Mutations in an antibody Fv against SR1 protein

Target, SR1 protein (possibly one domain of it; residues unprefixed): MLTIKCADCKTKIMKYKKIGRGKVLRCYRDRITRLYDYKVEGDELKCGNCGNVIGDIEKKQVDMNQHSFTYSGHKEKK

Starting Fv (heavy chain H:, light chain L:, each numbered sequentially): VH: EVQLLESGPGLVKPSQTLSLTCTVSGGSVSDLRYLRSWIRQHPGKGLEWIGYILSSFLEIYNPSLKSRVAMSVDTSKNQFSLTLSSVTAADTAVYYCARVKAPYEIFEIWGQGTLVTVSS VL: DIQMTQSPSSLSASVGDRVTIACRASQSIDDDLNWYQQKPGKAPKLLIYAADNLASGVPSRFSGSGSGTDFTLTISSVRPEDFATYFCQQYEEQPTTFGQGTKVDIK

Co-folded model of the target and the binder:
């Protein structure tokens, strides 16, 4: 389980169940387990505190903006 | 003033599907600032969270209920709904709909609650 | 799942008494805890969020404290309108879970 934070202001955005040890390129919508300080405008998921664009919302996933977020926690084993 | 009102049958037979609707007035069910939730309160027990829905973006369910539960939003009627399949007597509870505000997961506006009894 | 255990299950108090209600989490939840008041036949109402922040419109006689696993709701001087059931809620980890409630009755 990862906690995703805004890279600009360090505000918590969401918790995500990352399976596998790779980069967080996408967050599948059915593995997002918690929302924190978020904002949705059009197809963009943004930090609710500062407006930094965290990723683009697609049909089944959020395509993550790789420099916009940091994370902590543990990636789940396959 | 935003208000929530639950509606649906008060009595459901075992093995059937429980269906409830929450009607939103004074606001929009499509307001993405807010999660929409169902919570139930069992007789003589505390509250149990059922799930969240955020418009068409996100549905998050309590893992204990995930195999039996679905939620949906009807923007044309300004409503959101709950279905719970294969009910038993253990599903007897007062069901509340609620508006939830992140980041503190505050259940800030609740409906009046509706008692659903599962009995033969 | 994180279990929330409240104590006591019920208590009796006189108007003007100091009332203290405890909530214990089965694992650390930092300060991710809210308190609610519920009167008979009514939905719960928020009192405290994030362990110690008073919700808008809630009287200052209510306060919250704690972090980690042990949390306390305090009513400094109980009034007649405070006789109700009180619930804690953790939101650190899904599923969000509630304590079983503490009923505060008039003595």
């Amino acid at each position: 389980m990862l906690t995703i934070k805004c890279a600009d202001c360090k505000t918590k955005i969401m918790k995500y169940k990352k399976i596998g040890r790779g980069k967080v390129l996408r967050c599948y919508r059915d593995r997002i387990t918690r929302l924190y300080d978020y904002k949705v405008e059009g197809d963009e998921l943004k930090c609710g505190n500062c407006g930094n664009v965290i990723g683009d919302i697609e049909k089944k996933q959020v395509d993550m903006n790789q420099h916009s977020f940091t994370y902590s926690g543990h990636k789940e084993k396959k | 003033e935003v208000q929530l009102l639950e509606s649906g049958p008060g009595l459901v037979k075992p093995s059937q599907t429980l269906s409830l609707t929450c009607t939103v007035s004074g606001g929009s069910v499509s307001d993405l600032r807010y999660l929409r939730s169902w919570i139930r309160q069992h007789p003589g027990k505390g509250l149990e969270w059922i799930g969240y829905i955020l418009s068409s973006f996100l549905e998050i369910y309590n893992p204990s209920l995930k195999s039996r539960v679905a939620m949906s939003v009807d923007t044309s009627k300004n409503q959101f709904s709950l279905t719970l399949s294969s009910v038993t007597a253990a599903d007897t509870a007062v069901y509340y709909c609620a508006r939830v505000k992140a980041p503190y997961e505050i259940f800030e506006i609740w409906g009046q609650g509706t008692l659903v009894t599962v009995s033969s | 799942d994180i279990q929330m255990t409240q104590s006591p299950s019920s208590l009796s108090a006189s108007v003007g008494d100091r009332v203290t209600i405890a909530c214990r989490a089965s694992q650390s939840i930092d300060d991710d805890l809210n308190w609610y008041q519920q009167k008979p036949g009514k939905a719960p109402k928020l009192l405290i969020y994030a362990a110690d922040n008073l919700a808008s419109g809630v009287p200052s006689r209510f306060s919250g404290s704690g972090s980690g696993t042990d949390f306390t709701l305090t009513i400094s001087s109980v009034r007649p309108e405070d006789f109700a059931t009180y619930f804690c809620q953790q939101y650190e980890e899904q599923p969000t879970t509630f304590g079983q409630g503490t009923k505060v009755d008039i003595k």

All structures and binding effects below were computed rather than measured.

1. H:A102S+L:Q94H was predicted to bind much more loosely than the starting design, which remained the reference. There, H:A102 in CDR-H3 packed against Y36 and Y38, and L:Q94 in CDR-L3 hydrogen-bonded to the T33 backbone. The variant could not be placed reliably on the target, so its contacts were unknown. A hydroxyl may have suited the aromatic patch less than a methyl did, but the two mutations could not be separated.

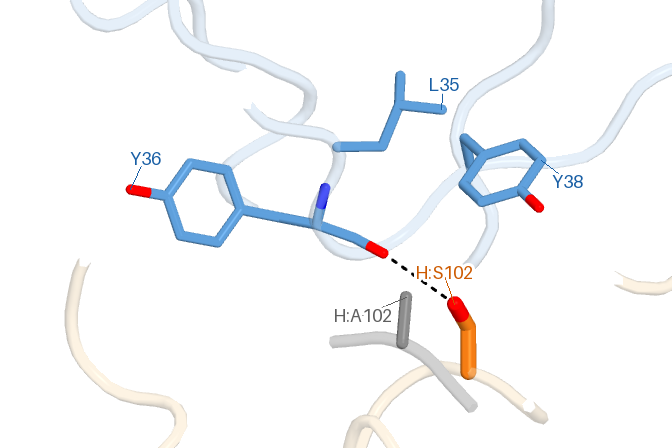
H:A102S near target L35, Y36 and Y38, with the old side chain gray, the new one orange and target residues blue. Throughout, dashed lines are the polar contacts of just the one model drawn; a bond that most other predictions lack is treated as absent in the text.

2. With H:L32G+H:R33S+L:Q94H, the modelled hold on the target was tighter. In CDR-H1, H:L32 had packed against V40 and made a backbone hydrogen bond to Y38; H:G32 instead bonded backbone to backbone with V40. Removing the side chain may have let the loop approach this target strand. H:S33, like the arginine before it, was marginal. L:H94 bonded to the I32 and T33 backbones and lay against T33, R34 and L35, as suits a flat, polar ring. H:L35 gained packing with Y38, while H:I60 lost T33 and H:A102 lost Y36. No single mutation could be credited, and all three were carried forward as the new reference.

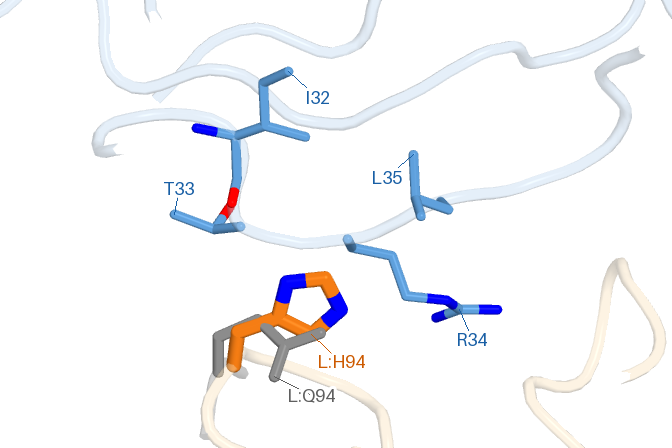
L:Q94H with target I32, T33, R34 and L35, the old binder superposed on the new pose.

3. The predicted effect of H:A102F+L:Y91N on binding was a large reduction. In the reference, H:A102 sat against Y38, and L:Y91 packed against R34 and made a backbone hydrogen bond to it. No trustworthy pose emerged for the variant. Phenylalanine may have been too bulky beside Y38, and asparagine removed a ring from beside the arginine. With variant 1, this hinted that H:102 favored a side chain both small and nonpolar.

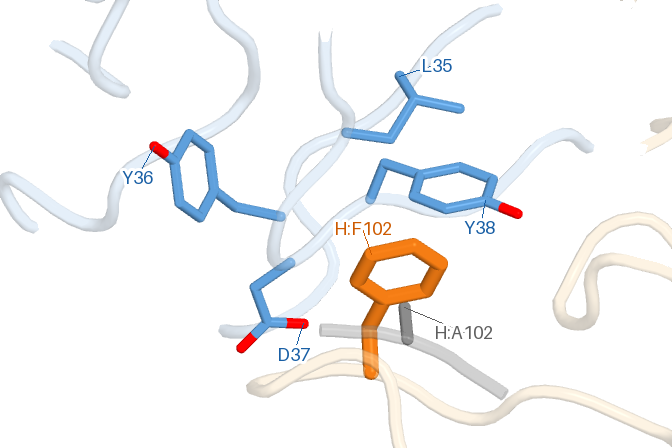
H:A102F with target L35, Y36, D37 and Y38.

4. Variant H:L58G+L:E93D showed essentially no change in computed affinity and was not kept. H:L58 in CDR-H2 had packed against R29 and I57, whereas glycine only grazed R29. Its neighbor H:F57 picked up I32 and V40, which may have offset the loss. L:93 stayed at the edge of the interface, near T33, with either acid.

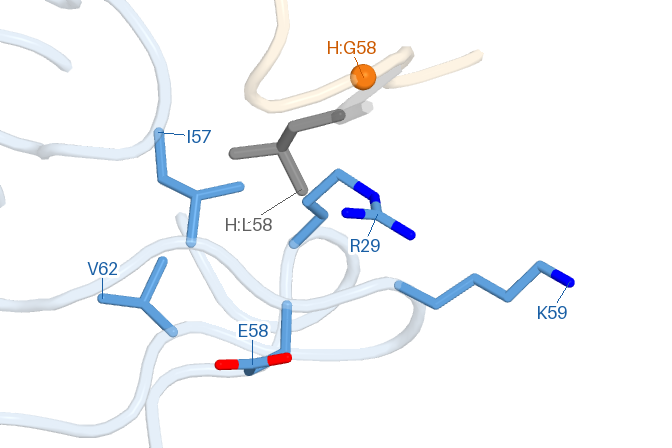
H:L58G with target R29, I57, E58, K59 and V62.

5. L:D30G+L:H94T was predicted to leave the complex about as stable as before, and variant 2 remained the reference. L:30 in CDR-L1 made no lasting contact in either form. L:T94 hydrogen-bonded to the T33 backbone but lacked the histidine's bond to I32 and its packing along T33, R34 and L35. The contacts did not explain why this cost so little, though a smaller hydrogen-bonding residue appeared adequate here.

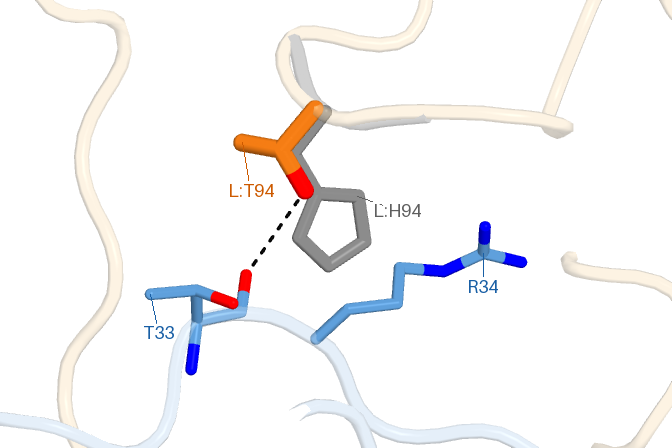
L:H94T with target T33 and R34, the old binder superposed on the new pose.

6. H:Y34M+H:L54P+H:L58K was expected to bind far more loosely than the reference. H:Y34 had only brushed Y38, but H:L54 had packed against Y38 and V40, and H:L58 against R29 and I57. The variant had no dependable pose. Proline could have distorted CDR-H2 while removing a hydrophobic contact, and lysine could have brought positive charge close to R29. Neither explanation was tested alone.

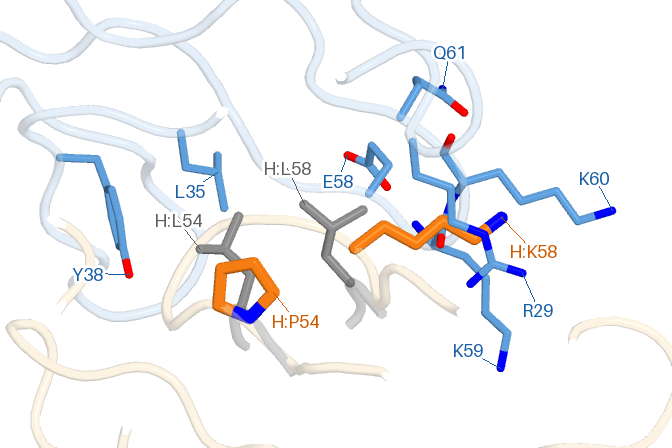
H:L58K and H:L54P with target R29, L35, Y38, E58, K59, K60 and Q61, the variant superposed on the earlier design's pose.

7. With H:Y52I+H:F57G+L:E93D, the modelled hold on the target was much looser. All three original residues were marginal in this reference: H:Y52 near L35, H:F57 near I57, E58 and K59, and L:E93 near T33. Their contacts did not explain the result, and the variant could not be positioned with confidence. L:E93D had been tolerated in variant 4, so suspicion fell on the loss of the two aromatic rings, which may have supported the shape of CDR-H2.

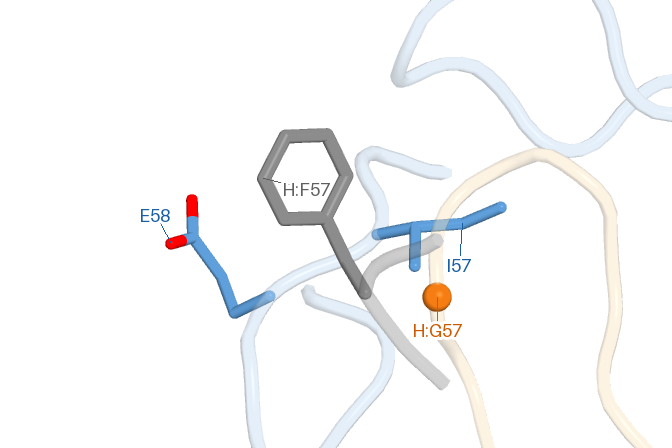
H:F57G with target I57 and E58, the variant superposed on the earlier design's pose.

8. The computed effect of H:S33Q+H:Y34H on binding was a reduction. H:Q33 packed against K39, which serine had hardly reached, and H:H34 stayed as peripheral to Y38 as the tyrosine had been. H:F57 also gained I32, and H:I60 gained T33. These added contacts did not account for the decline; one possibility was a less favorable CDR-H1 conformation. Both mutations were dropped.

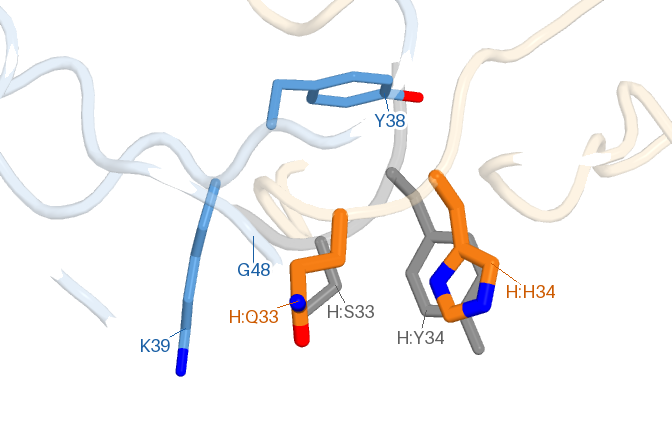
H:S33Q and H:Y34H with target Y38, K39 and G48.

9. Variant H:S33R+H:L58P showed a large loss in predicted affinity. It restored the starting arginine at a position close to Y38 and K39, and removed the leucine that packed against R29 and I57. No reliable pose was obtained. Since glycine had been tolerated at H:58, lost packing alone seemed an unlikely cause. Proline's backbone constraint, or arginine's charge near K39, was more plausible.

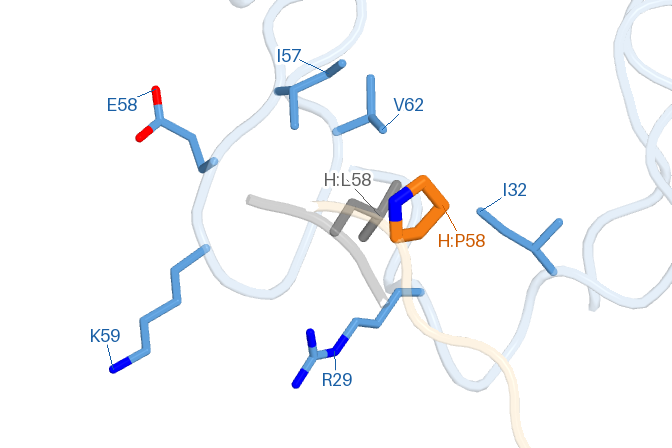
H:L58P with target R29, I32, I57, E58, K59 and V62.

10. H:L54N+H:F57Y+H:L58F was predicted to destabilize the complex. H:N54 kept the contact with V40 but lost Y38. H:Y57 made a backbone hydrogen bond to R29, H:F58 extended the leucine's packing to I32, L35 and V40, and H:S56 bonded to the G42 backbone. Placing a polar amide at the hydrophobic Y38 and V40 patch may have outweighed these additions, though the aromatic mutations could also have contributed. Variant 2 remained the reference.

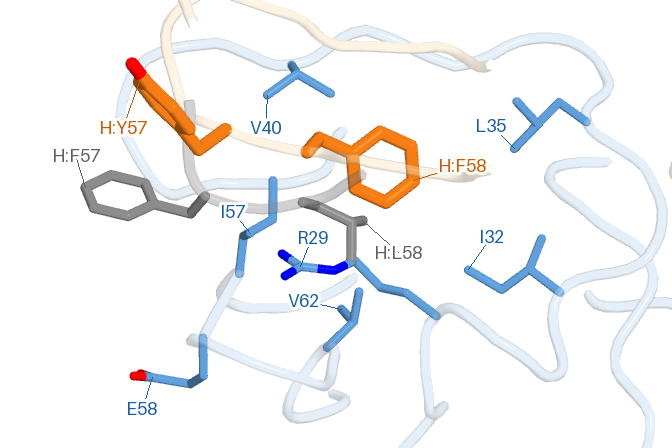
H:L58F and H:F57Y with target R29, I32, L35, V40, I57, E58 and V62.

11. H:I60F+L:E93Q was predicted to bind more tightly than the reference. H:I60 in CDR-H2 had barely reached R29, I32 and L35, whereas H:F60 packed along I32, T33, R34 and L35. The larger ring appeared to fill space over this stretch. L:Q93 was only marginally in contact with R34, but its neighbor L:E92 gained a backbone hydrogen bond to that arginine, and H:F57 gained V40. The contacts pointed to phenylalanine as the likelier contributor, without isolating it. Both mutations were carried forward, and this variant became the reference.

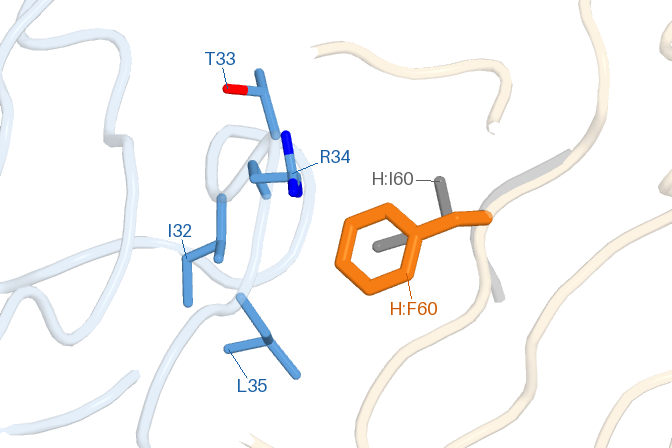
H:I60F with target I32, T33, R34 and L35, the old binder superposed on the new pose.

12. With H:D31S+H:L35F, the modelled hold on the target was much looser. H:31 had no stable target contact before or after. H:F35 kept the leucine's packing and backbone hydrogen bond with Y38 and also reached target L35. However, H:F60 lost that same residue and H:F57 lost V40, suggesting that the added ring displaced CDR-H2 from its contacts.

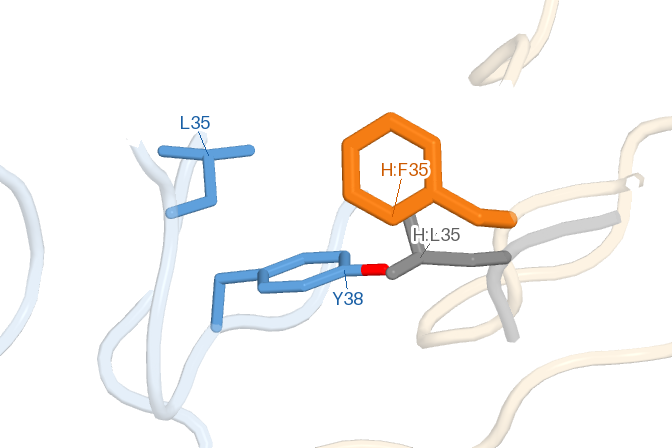
H:L35F with target L35 and Y38.

13. The expected effect of H:G32L+H:S56Y+H:F60Y on binding was a large reduction. The restored H:L32 packed against V40 and I57, but its backbone bond went to Y38 instead of V40. H:Y56 kept the serine's backbone bond to R29. H:Y60 hydrogen-bonded to the I32 backbone and still packed against I32 and T33, but no longer against R34 or L35. H:S33 gained a bond to the V40 backbone, and H:F57 gained I32 and Q61, while H:L35 and H:L54 both lost their contacts with Y38. The added bulk seemed to have shifted the heavy-chain loops away from that tyrosine.

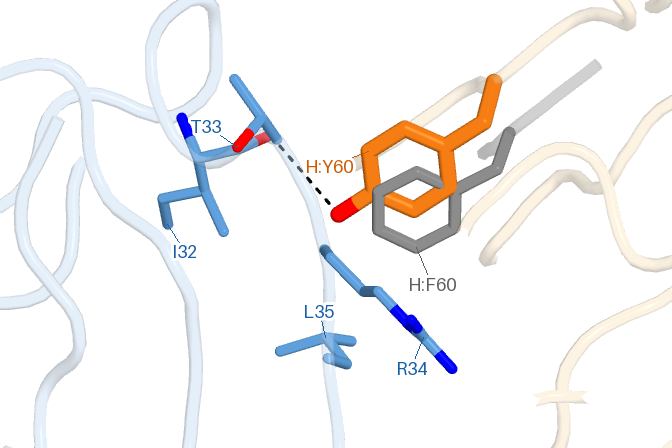
H:F60Y with target I32, T33, R34 and L35.

14. Variant H:L35F+L:D30E showed a loss in computed affinity. L:30 stayed clear of the target. As in variant 12, H:F35 retained Y38 and reached target L35, while H:F60 lost L35. The same exchange with a different partner mutation strengthened the inference that phenylalanine crowded this site. The decline was smaller this time, and H:F57 did not lose V40. Variant 11 remained the reference.

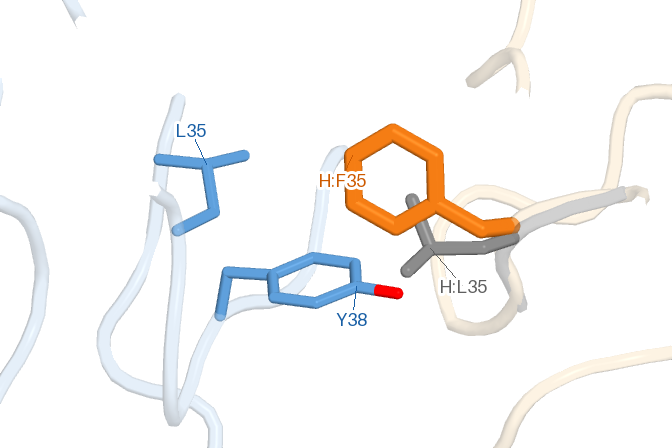
H:L35F with target L35 and Y38.

15. H:L58Y+H:E105L+L:H94Q was predicted to destabilize the complex strongly. H:Y58 bonded to the I32 backbone and kept packing with I32 and L35, but lost R29. In CDR-H3, H:L105 could only pack against R34, where glutamate had formed a salt bridge. L:H94 had packed against and hydrogen-bonded to R34 in this reference, whereas L:Q94 packed against T33. H:F60 lost T33 and R34, and H:L35 lost its bond to Y38. New packing by H:L35 on target L35, and by H:F57 on I32 and L45, did not compensate. Stripping R34 of polar partners was a plausible cause.

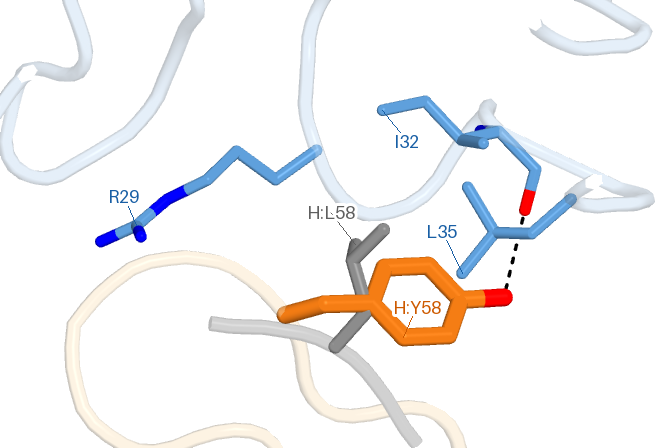
H:L58Y with target R29, I32 and L35.

16. H:L35Y+H:F57L+H:L58I was predicted to bind far more loosely and was not kept. In the reference, H:L35 engaged Y38, H:F57 made a backbone bond to R29 and packed against R29, V40, I57 and V62, and H:L58 covered R29, I32 and L35. The variant yielded no credible pose. Tyrosine may have crowded H:35 as phenylalanine seemed to, while the other mutations shrank or reshaped the hydrophobic face of CDR-H2.

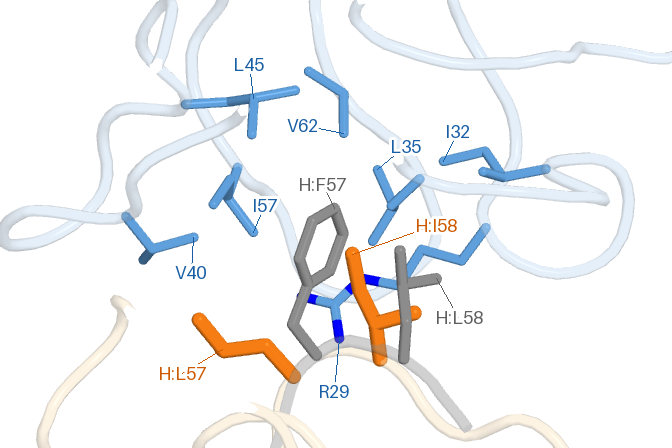
H:F57L and H:L58I with target R29, I32, L35, V40, L45, I57 and V62.

The best design was variant 11, carrying H:L32G+H:R33S+H:I60F+L:E93Q+L:Q94H. Its predicted binding was far better than that of the starting design, with moderate confidence in the modelled interface.

Final Fv: VH: EVQLLESGPGLVKPSQTLSLTCTVSGGSVSDGSYLRSWIRQHPGKGLEWIGYILSSFLEFYNPSLKSRVAMSVDTSKNQFSLTLSSVTAADTAVYYCARVKAPYEIFEIWGQGTLVTVSS VL: DIQMTQSPSSLSASVGDRVTIACRASQSIDDDLNWYQQKPGKAPKLLIYAADNLASGVPSRFSGSGSGTDFTLTISSVRPEDFATYFCQQYEQHPTTFGQGTKVDIK

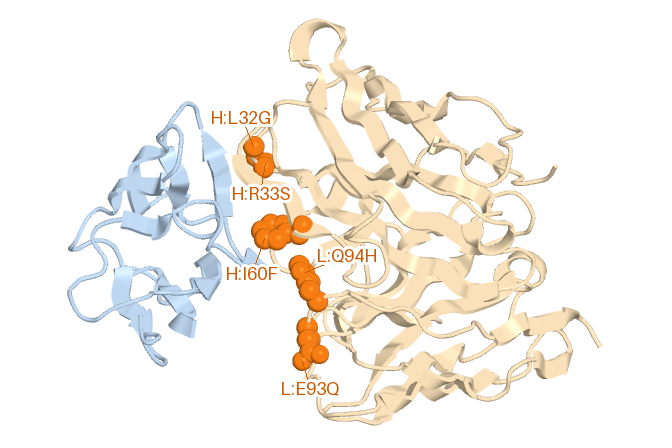
The final complex, with the target pale blue, the binder pale orange and side chains that differ from the start as orange spheres.

Overall, the predictions favored a binder that combined backbone hydrogen bonds with nonpolar packing along the target from R29 to V40. Because mutations came in groups, each positional preference remained an inference. At Y38 and V40, the favored residues were glycine at H:32 for backbone pairing, leucines at H:35 and H:54, and alanine at H:102, with H:P103 against D37. H:S56 and H:F57 made backbone bonds to R29, and the H:F57 ring reached V40, I57 and V62. Phenylalanine at H:60 covered I32 through L35 beside H:L58. R34 was best served by an acid at H:105, backbone bonds from L:Y91 and L:E92, and histidine at L:94, although threonine there and glycine at H:58 had each been tolerated in an earlier reference.

The predictions disfavored variants with aromatic bulk at H:35 or H:58, proline in CDR-H2, longer side chains at H:32 or H:33, any tested replacement of H:F57 or H:A102, or loss of the R34 salt bridge. Extra contacts did not help when they came at the expense of those with R34, L35 or Y38.